The starting design is a nanobody that lies against the strands of its target, an (S)-ureidoglycine aminohydrolase cupin domain-containing protein from Pseudomonadota. Every statement about binding here rests on computed structures and outcomes, not on measurement.

Target sequence: MSQIKIEHNPSEERLQELGVSGWEIWEKEVSKFPIDFDETECAYVLDGEILVTPAGGEPVRILPGDLVVFPAGLDSQWEVVKPLRKHYSYDFPDGI

Starting nanobody sequence: QVQLQESGGGLVQAGGSLRLSCAASGSISSRAYMTWYRQAPGKQREWVATMSFKPMALYASSVEGRFTLSRDNAKNTVYLQMNSLKPEDTAVYYCNLMQRYVDYWGQGTQVTVSS

In silico complex, binder last:
Amino acid sequence: MSQIKIEHNPSEERLQELGVSGWEIWEKEVSKFPIDFDETECAYVLDGEILVTPAGGEPVRILPGDLVVFPAGLDSQWEVVKPLRKHYSYDFPDGI
Amino acid sequence: QVQLQESGGGLVQAGGSLRLSCAASGSISSRAYMTWYRQAPGKQREWVATMSFKPMALYASSVEGRFTLSRDNAKNTVYLQMNSLKPEDTAVYYCNLMQRYVDYWGQGTQVTVSS
Repeated sequence: MSQIKIEHNPSEERLQELGVSGWEIWEKEVSKFPIDFDETECAYVLDGEILVTPAGGEPVRILPGDLVVFPAGLDSQWEVVKPLRKHYSYDFPDGI
Repeated sequence: QVQLQESGGGLVQAGGSLRLSCAASGSISSRAYMTWYRQAPGKQREWVATMSFKPMALYASSVEGRFTLSRDNAKNTVYLQMNSLKPEDTAVYYCNLMQRYVDYWGQGTQVTVSS
């Protein structure tokens, strides 16, 4: 379970059931940096564009409306292509 | 809280070198990312280079091969060695530290490269 999982454009009802509006928001300008995940993170992208490349893997493009799970143990390289705004949480319902 | 202090800016001739320092103090995670940005008058702030806790340095294409990051973990300090400086490198250089999705900024240090 070390793969990034993406659900494209979940319904408003699903986002409400998950409690996304209550998650923290993070913004990041155009840049490159690594993120190594100690804990599983779920994120919902509000604006921007990123490429996330797992160590030893292929780049994954993430866009507005993507609900994304970054599993614990993922070492990744991030490129912010367009200024990013996203919700994120480490405490979210199972079954994403 | 985190405080950042940049130093090492100044005036230098084109082709010259400068070394910037960013010293961080306060409650700093071993997984913090320290980043240099720069901003020239009338321009958007641009990313220059990032140093992660896994001594991995990443560079913007405009500076790669000329700028080198290094760090001293015991002092929570990142250094930016700037070689082969060009007038277009003239800017205020800002140090940034990011941890737990919070950004901290220094006040900036001026670098001026004369032709």

Numbering is sequential along each chain, rather than by an antibody scheme. In CDR3, the binder's Y101 rests against target W26 and Y88 and hydrogen-bonds to target E41 and K86, while M98 meets target W26 and D103 pairs with target K28. CDR1 and CDR2 cover the target from K32 to D38. The framework contributes too: binder Y37 and R45 meet target E29, and W47 lies over target S31 and K32.

Step 1 combines L58N, Y101E and D103L, and the modelled interface deteriorates. Binder L58 had covered target K32, F33 and Q77, and the other mutations remove the Y101 ring and the charge facing target K28. The variant cannot be placed reliably, so the loss cannot be traced to any one mutation.

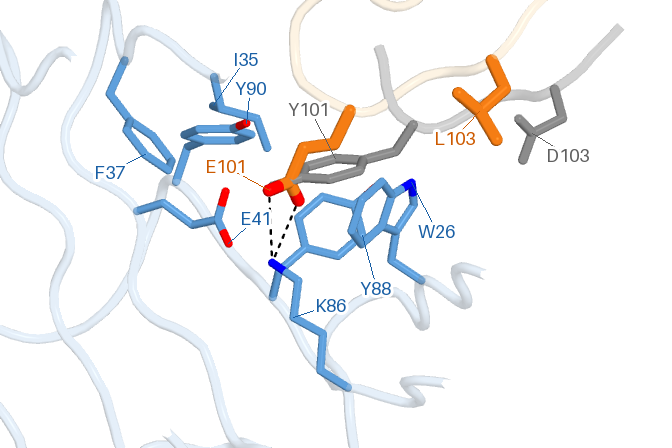
Y101E and D103L near target W26, E41, K86 and Y88, with old side chains gray, new ones orange and target residues blue. Throughout, dashed lines are the polar contacts of just the one model drawn; the text goes by what most predictions agree on, which may be fewer bonds.

With S52Y, F53Y and D103N in step 2, predicted binding is weaker. In CDR2, S52 had sat against target P34 and F53 against target D36. Crowding by tyrosine or loss of the salt bridge to target K28 could be responsible, but no dependable structure emerges to show which.

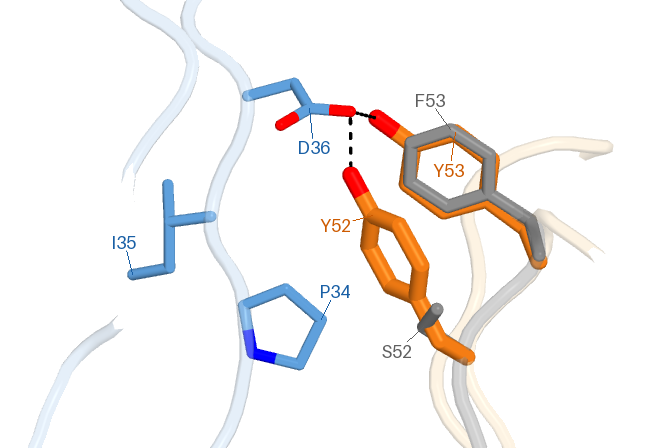
S52Y and F53Y beside target P34, I35 and D36.

Step 3, S52N with D103E, scores about level with the baseline and is not kept. N52 trades contact with target P34 for a hydrogen bond to target D36, and E103 preserves the salt bridge to target K28. Binder Y33 and T50 gain contacts while binder Y37 loses its packing against target E29, so the changes may cancel.

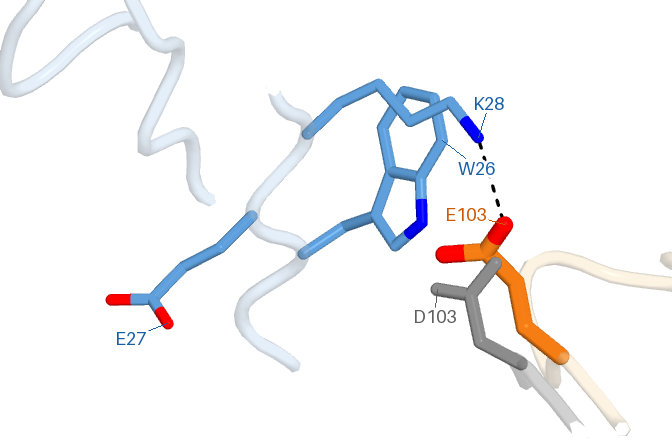
D103E beside target W26, E27 and K28.

The M98W and Y101F pair in step 4 is predicted to weaken binding. Both positions had touched target W26. Phenylalanine lacks the hydroxyl for hydrogen bonding to target E41 and K86, and tryptophan needs more room than methionine. Either could matter, since the binding mode becomes uncertain.

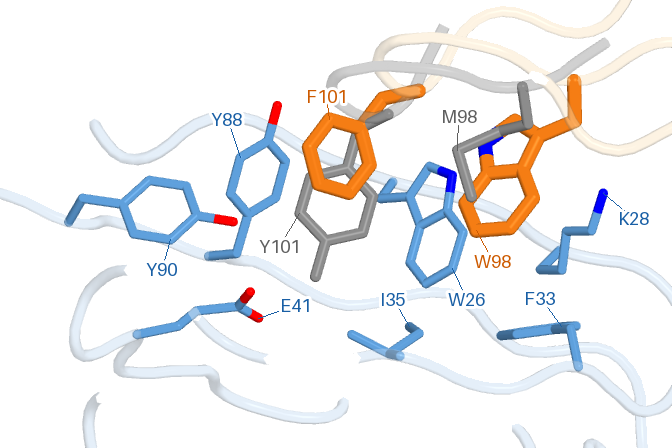
Y101F and M98W among target W26, F33, E41 and Y88.

Step 5 introduces F53K alone, and the modelled interface improves. Phenylalanine had merely leaned on target D36, whereas lysine forms a salt bridge with it, a plausible source of the gain. Binder R31 also reaches D36, while binder K54 gives up its bridges to target D36 and D75. This design becomes the baseline.

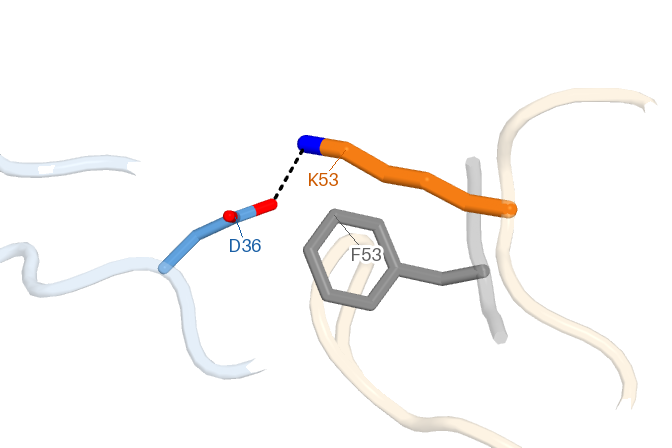
F53K facing target D36.

In step 6, Y33I and M98F score far below the baseline. Binder Y33, in CDR1, had hydrogen-bonded to target K28 and lain against target F33 and P34, with M98 against target W26. Isoleucine cannot make that bond, and a rigid ring may fit position 98 poorly, but the model is too uncertain to separate these effects.

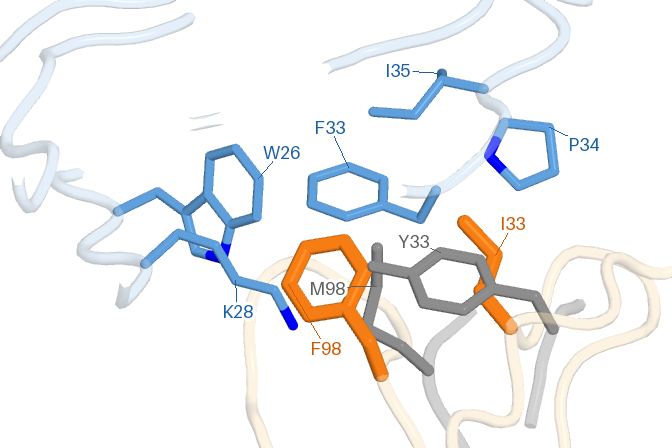
Y33I and M98F near target W26, K28, F33 and P34.

Step 7 pairs Y101K with D103Q, and predicted binding is much weaker. In this baseline, D103 only grazes target K28, whereas Y101 holds its original contacts and also reaches target I35. The tyrosine therefore looks like the greater loss, although no reliable arrangement is found for the variant.

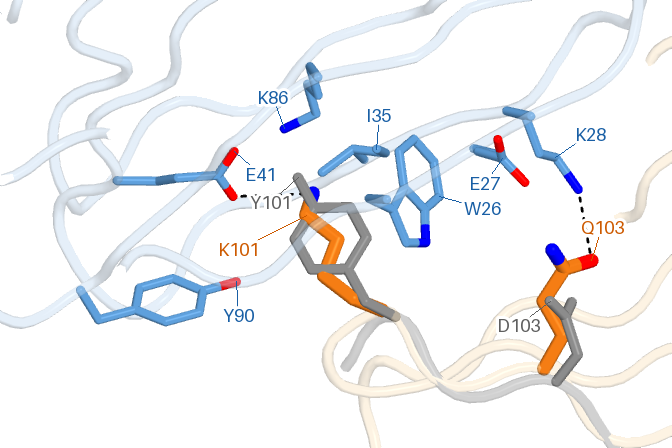
Y101K and D103Q near target W26, K28, E41 and K86.

Y101K on its own, in step 8, is predicted to be very harmful. The complex again has no trustworthy placement, and this time one mutation suffices. Lysine might pair with target E41, but it would bring positive charge near target K86 and offer no ring to target W26 and Y88.

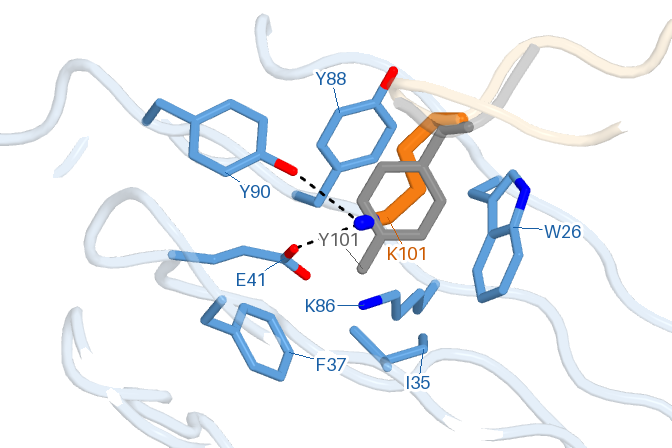
Y101K among target W26, E41, K86 and Y88.

Step 9 makes R31K, M56L and R100K, which together are predicted to strengthen binding. R31 had bridged target D36, D38 and D75; K31 still touches D36 and D38 but bridges only D38. Position 56 loses a faint contact with target Q77, position 100 has no lasting partner before or after, and binder S52 gains a hydrogen bond to Q77. These contacts do not clearly explain the gain. All three mutations enter the baseline.

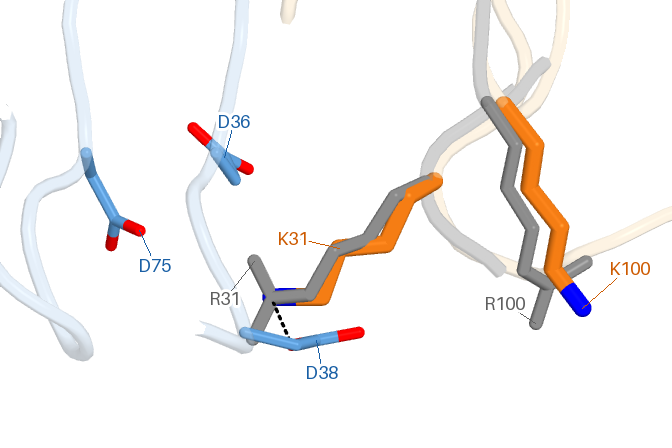
R31K and R100K, shown with target D36, D38 and D75.

After S52D and D103E in step 10, the modelled interface deteriorates. D52 rests against target P34 and lacks serine's hydrogen bond to target Q77. E103 forms a salt bridge with target K28, which D103 had only brushed, but also approaches the like-charged target E29. Extra negative charge may suit this acidic surface poorly, though neither mutation is isolated.

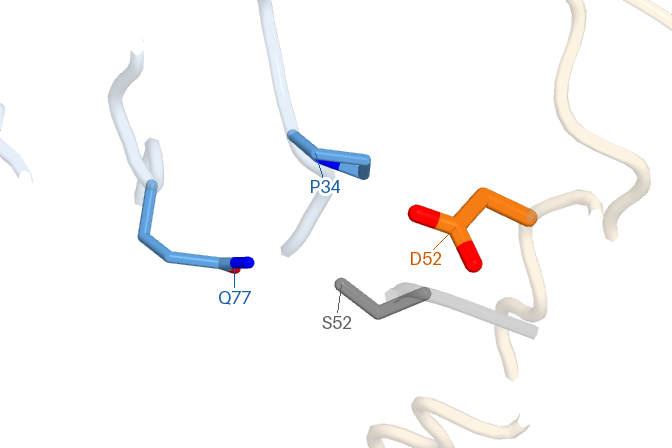
S52D near target P34 and Q77.

Step 11, the single mutation K31Y, scores far below the baseline. Tyrosine still touches target D38, but the salt bridge and the contact with target D36 disappear. Binder Y33 also leaves target P34, and S52 loses its bond to target Q77. A ring appears to be a poor substitute for positive charge beside these aspartates.

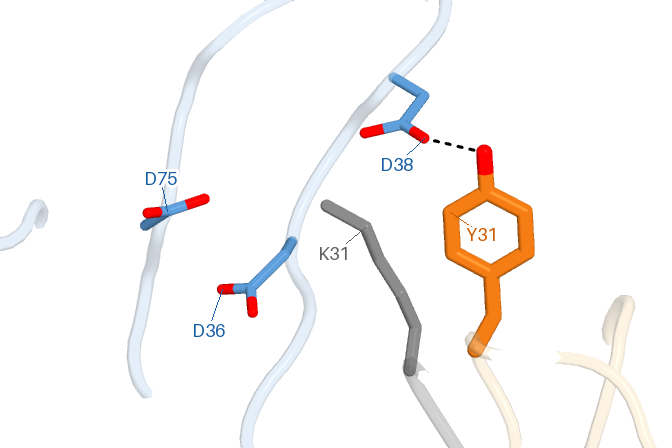
K31Y near target D36, D38 and D75.

T50L and Y101R, in step 12, are predicted to weaken binding sharply. Binder T50 had hydrogen-bonded to the backbone of target K32 and touched target F33, and leucine has no hydroxyl for that bond. Arginine at 101 may share lysine's mismatch with the site, but the model settles on no credible complex.

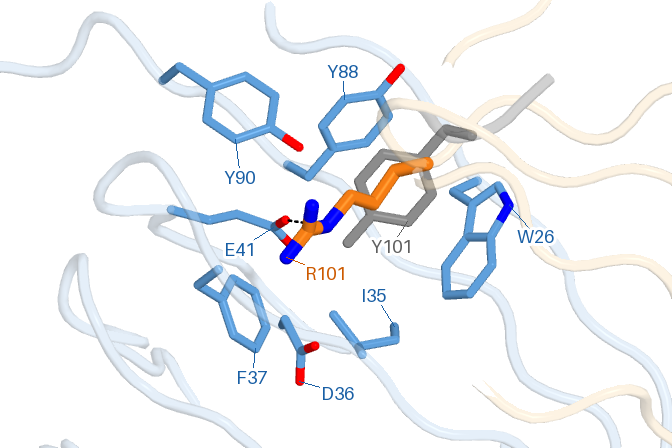
Y101R among target W26, I35, E41 and Y88.

For step 13, Y33L with L58Q, predicted binding is weaker. L33 keeps tyrosine's packing against target F33 and P34, while Q58 exchanges contact with target K32 for a hydrogen bond to target Q77. Elsewhere, binder S52 loses its own bond to Q77, Y37 its bond to target E29, and K31 its contact with target D36. The new bond apparently does not compensate.

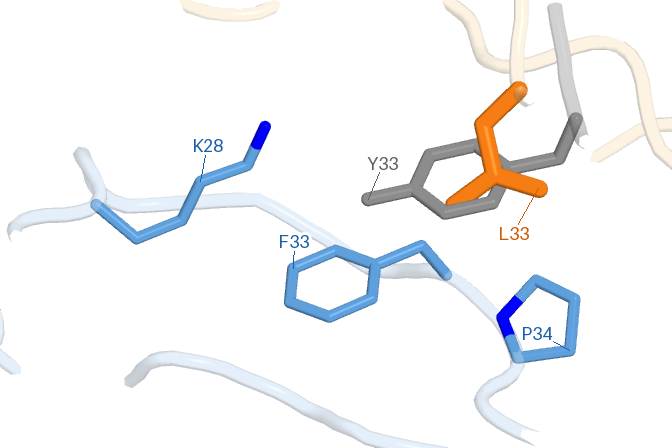
Y33L beside target K28, F33 and P34.

Step 14 combines L58Q with Y101V, and the modelled interface deteriorates badly. Q58 stays against target K32 and again takes over from binder S52 in bonding to target Q77. Valine still touches target W26 and Y88 but cannot hydrogen-bond to target E41 and K86. The steeper fall than in step 13 suggests that nonpolar contact alone is insufficient at position 101.

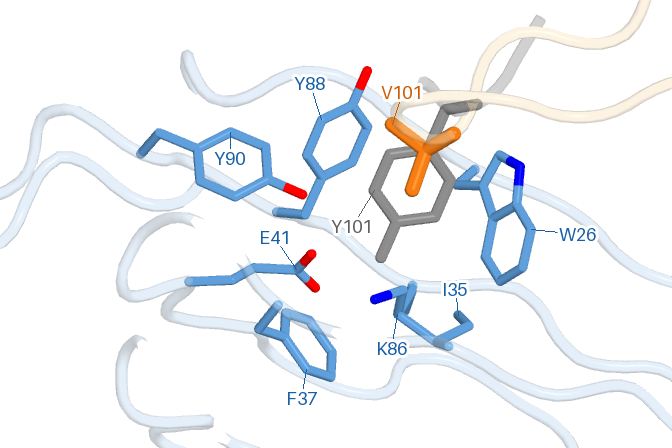
Y101V among target W26, E41, K86 and Y88.

In step 15, Y33V and D103E score above the baseline. Valine retains contact with target P34 but leaves target F33, which binder L58 and M98 now touch, and Y101 regains target I35. E103 turns a marginal contact with target K28 into a salt bridge, despite nearby target E29. D103E also appears in a level step and a losing one, so the smaller residue at 33 may help by letting the surfaces settle together. Both mutations are carried forward.

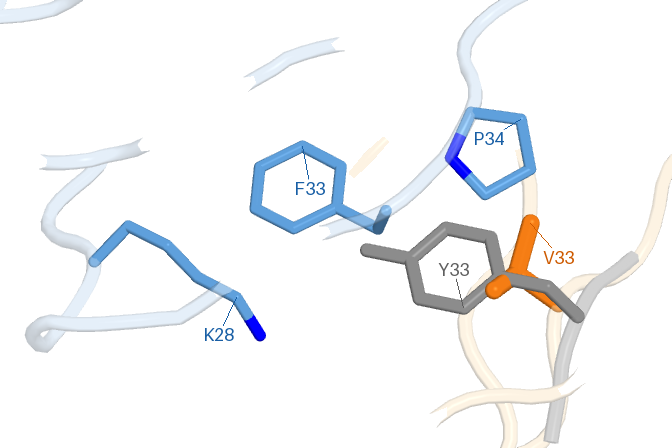
Y33V beside target K28, F33 and P34.

K31N, in step 16, is predicted to be strongly harmful. Lysine had lain against target D36 and D38 and bridged D38; asparagine only skims them. Binder K53 also loses its bridge to D36, and a new one from binder K100 to D38 does not offset the losses. As with K31Y, the missing positive charge is the likely cause.

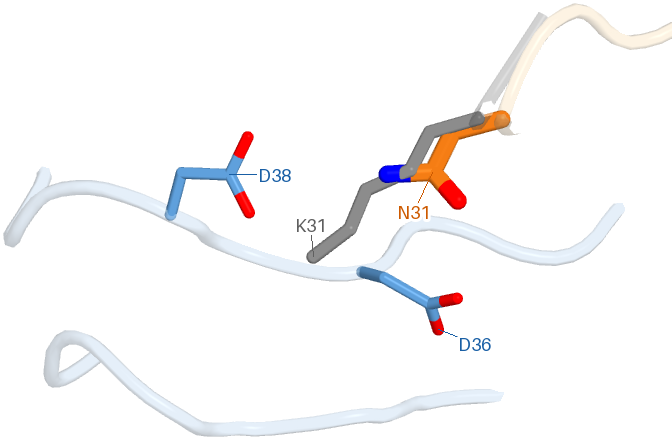
K31N beside target D36 and D38.

The best design is that of step 15, carrying R31K, Y33V, F53K, M56L, R100K and D103E. It scores far above the start, and its interface is modelled with confidence.

Final nanobody sequence: QVQLQESGGGLVQAGGSLRLSCAASGSISSKAVMTWYRQAPGKQREWVATMSKKPLALYASSVEGRFTLSRDNAKNTVYLQMNSLKPEDTAVYYCNLMQKYVEYWGQGTQVTVSS

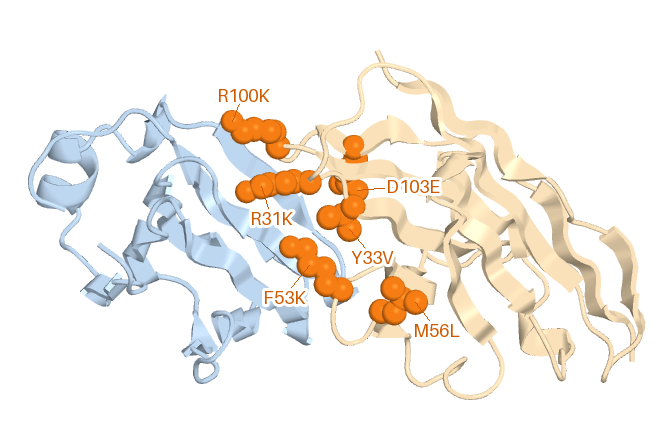
The whole final complex, with the target pale blue, the binder pale orange and side chains that differ from the start as orange spheres.

Against this target, the predictions favor positive charge facing the acidic stretch: binder K31 against target D38 and K53 against target D36, with K100 also reaching target E39 in the final model. They favor tyrosine at binder position 101, with its ring against target W26 and Y88 and its hydroxyl available to target E41 and K86. Around target K32, F33 and P34, the preferred binder set is compact or nonpolar: V33, T50, S52, L58 and M98. Binder E103 pairs with target K28, while framework Y37, R45 and W47 hold the target's K28 to K32 segment.

The clearest things to avoid are neutral residues at binder position 31 and lysine at 101. Other replacements of Y101, aromatic rings at 98, leucine at 50, tyrosine or aspartate at 52 and polar residues at 58 are also disfavored, though only as parts of combined mutations.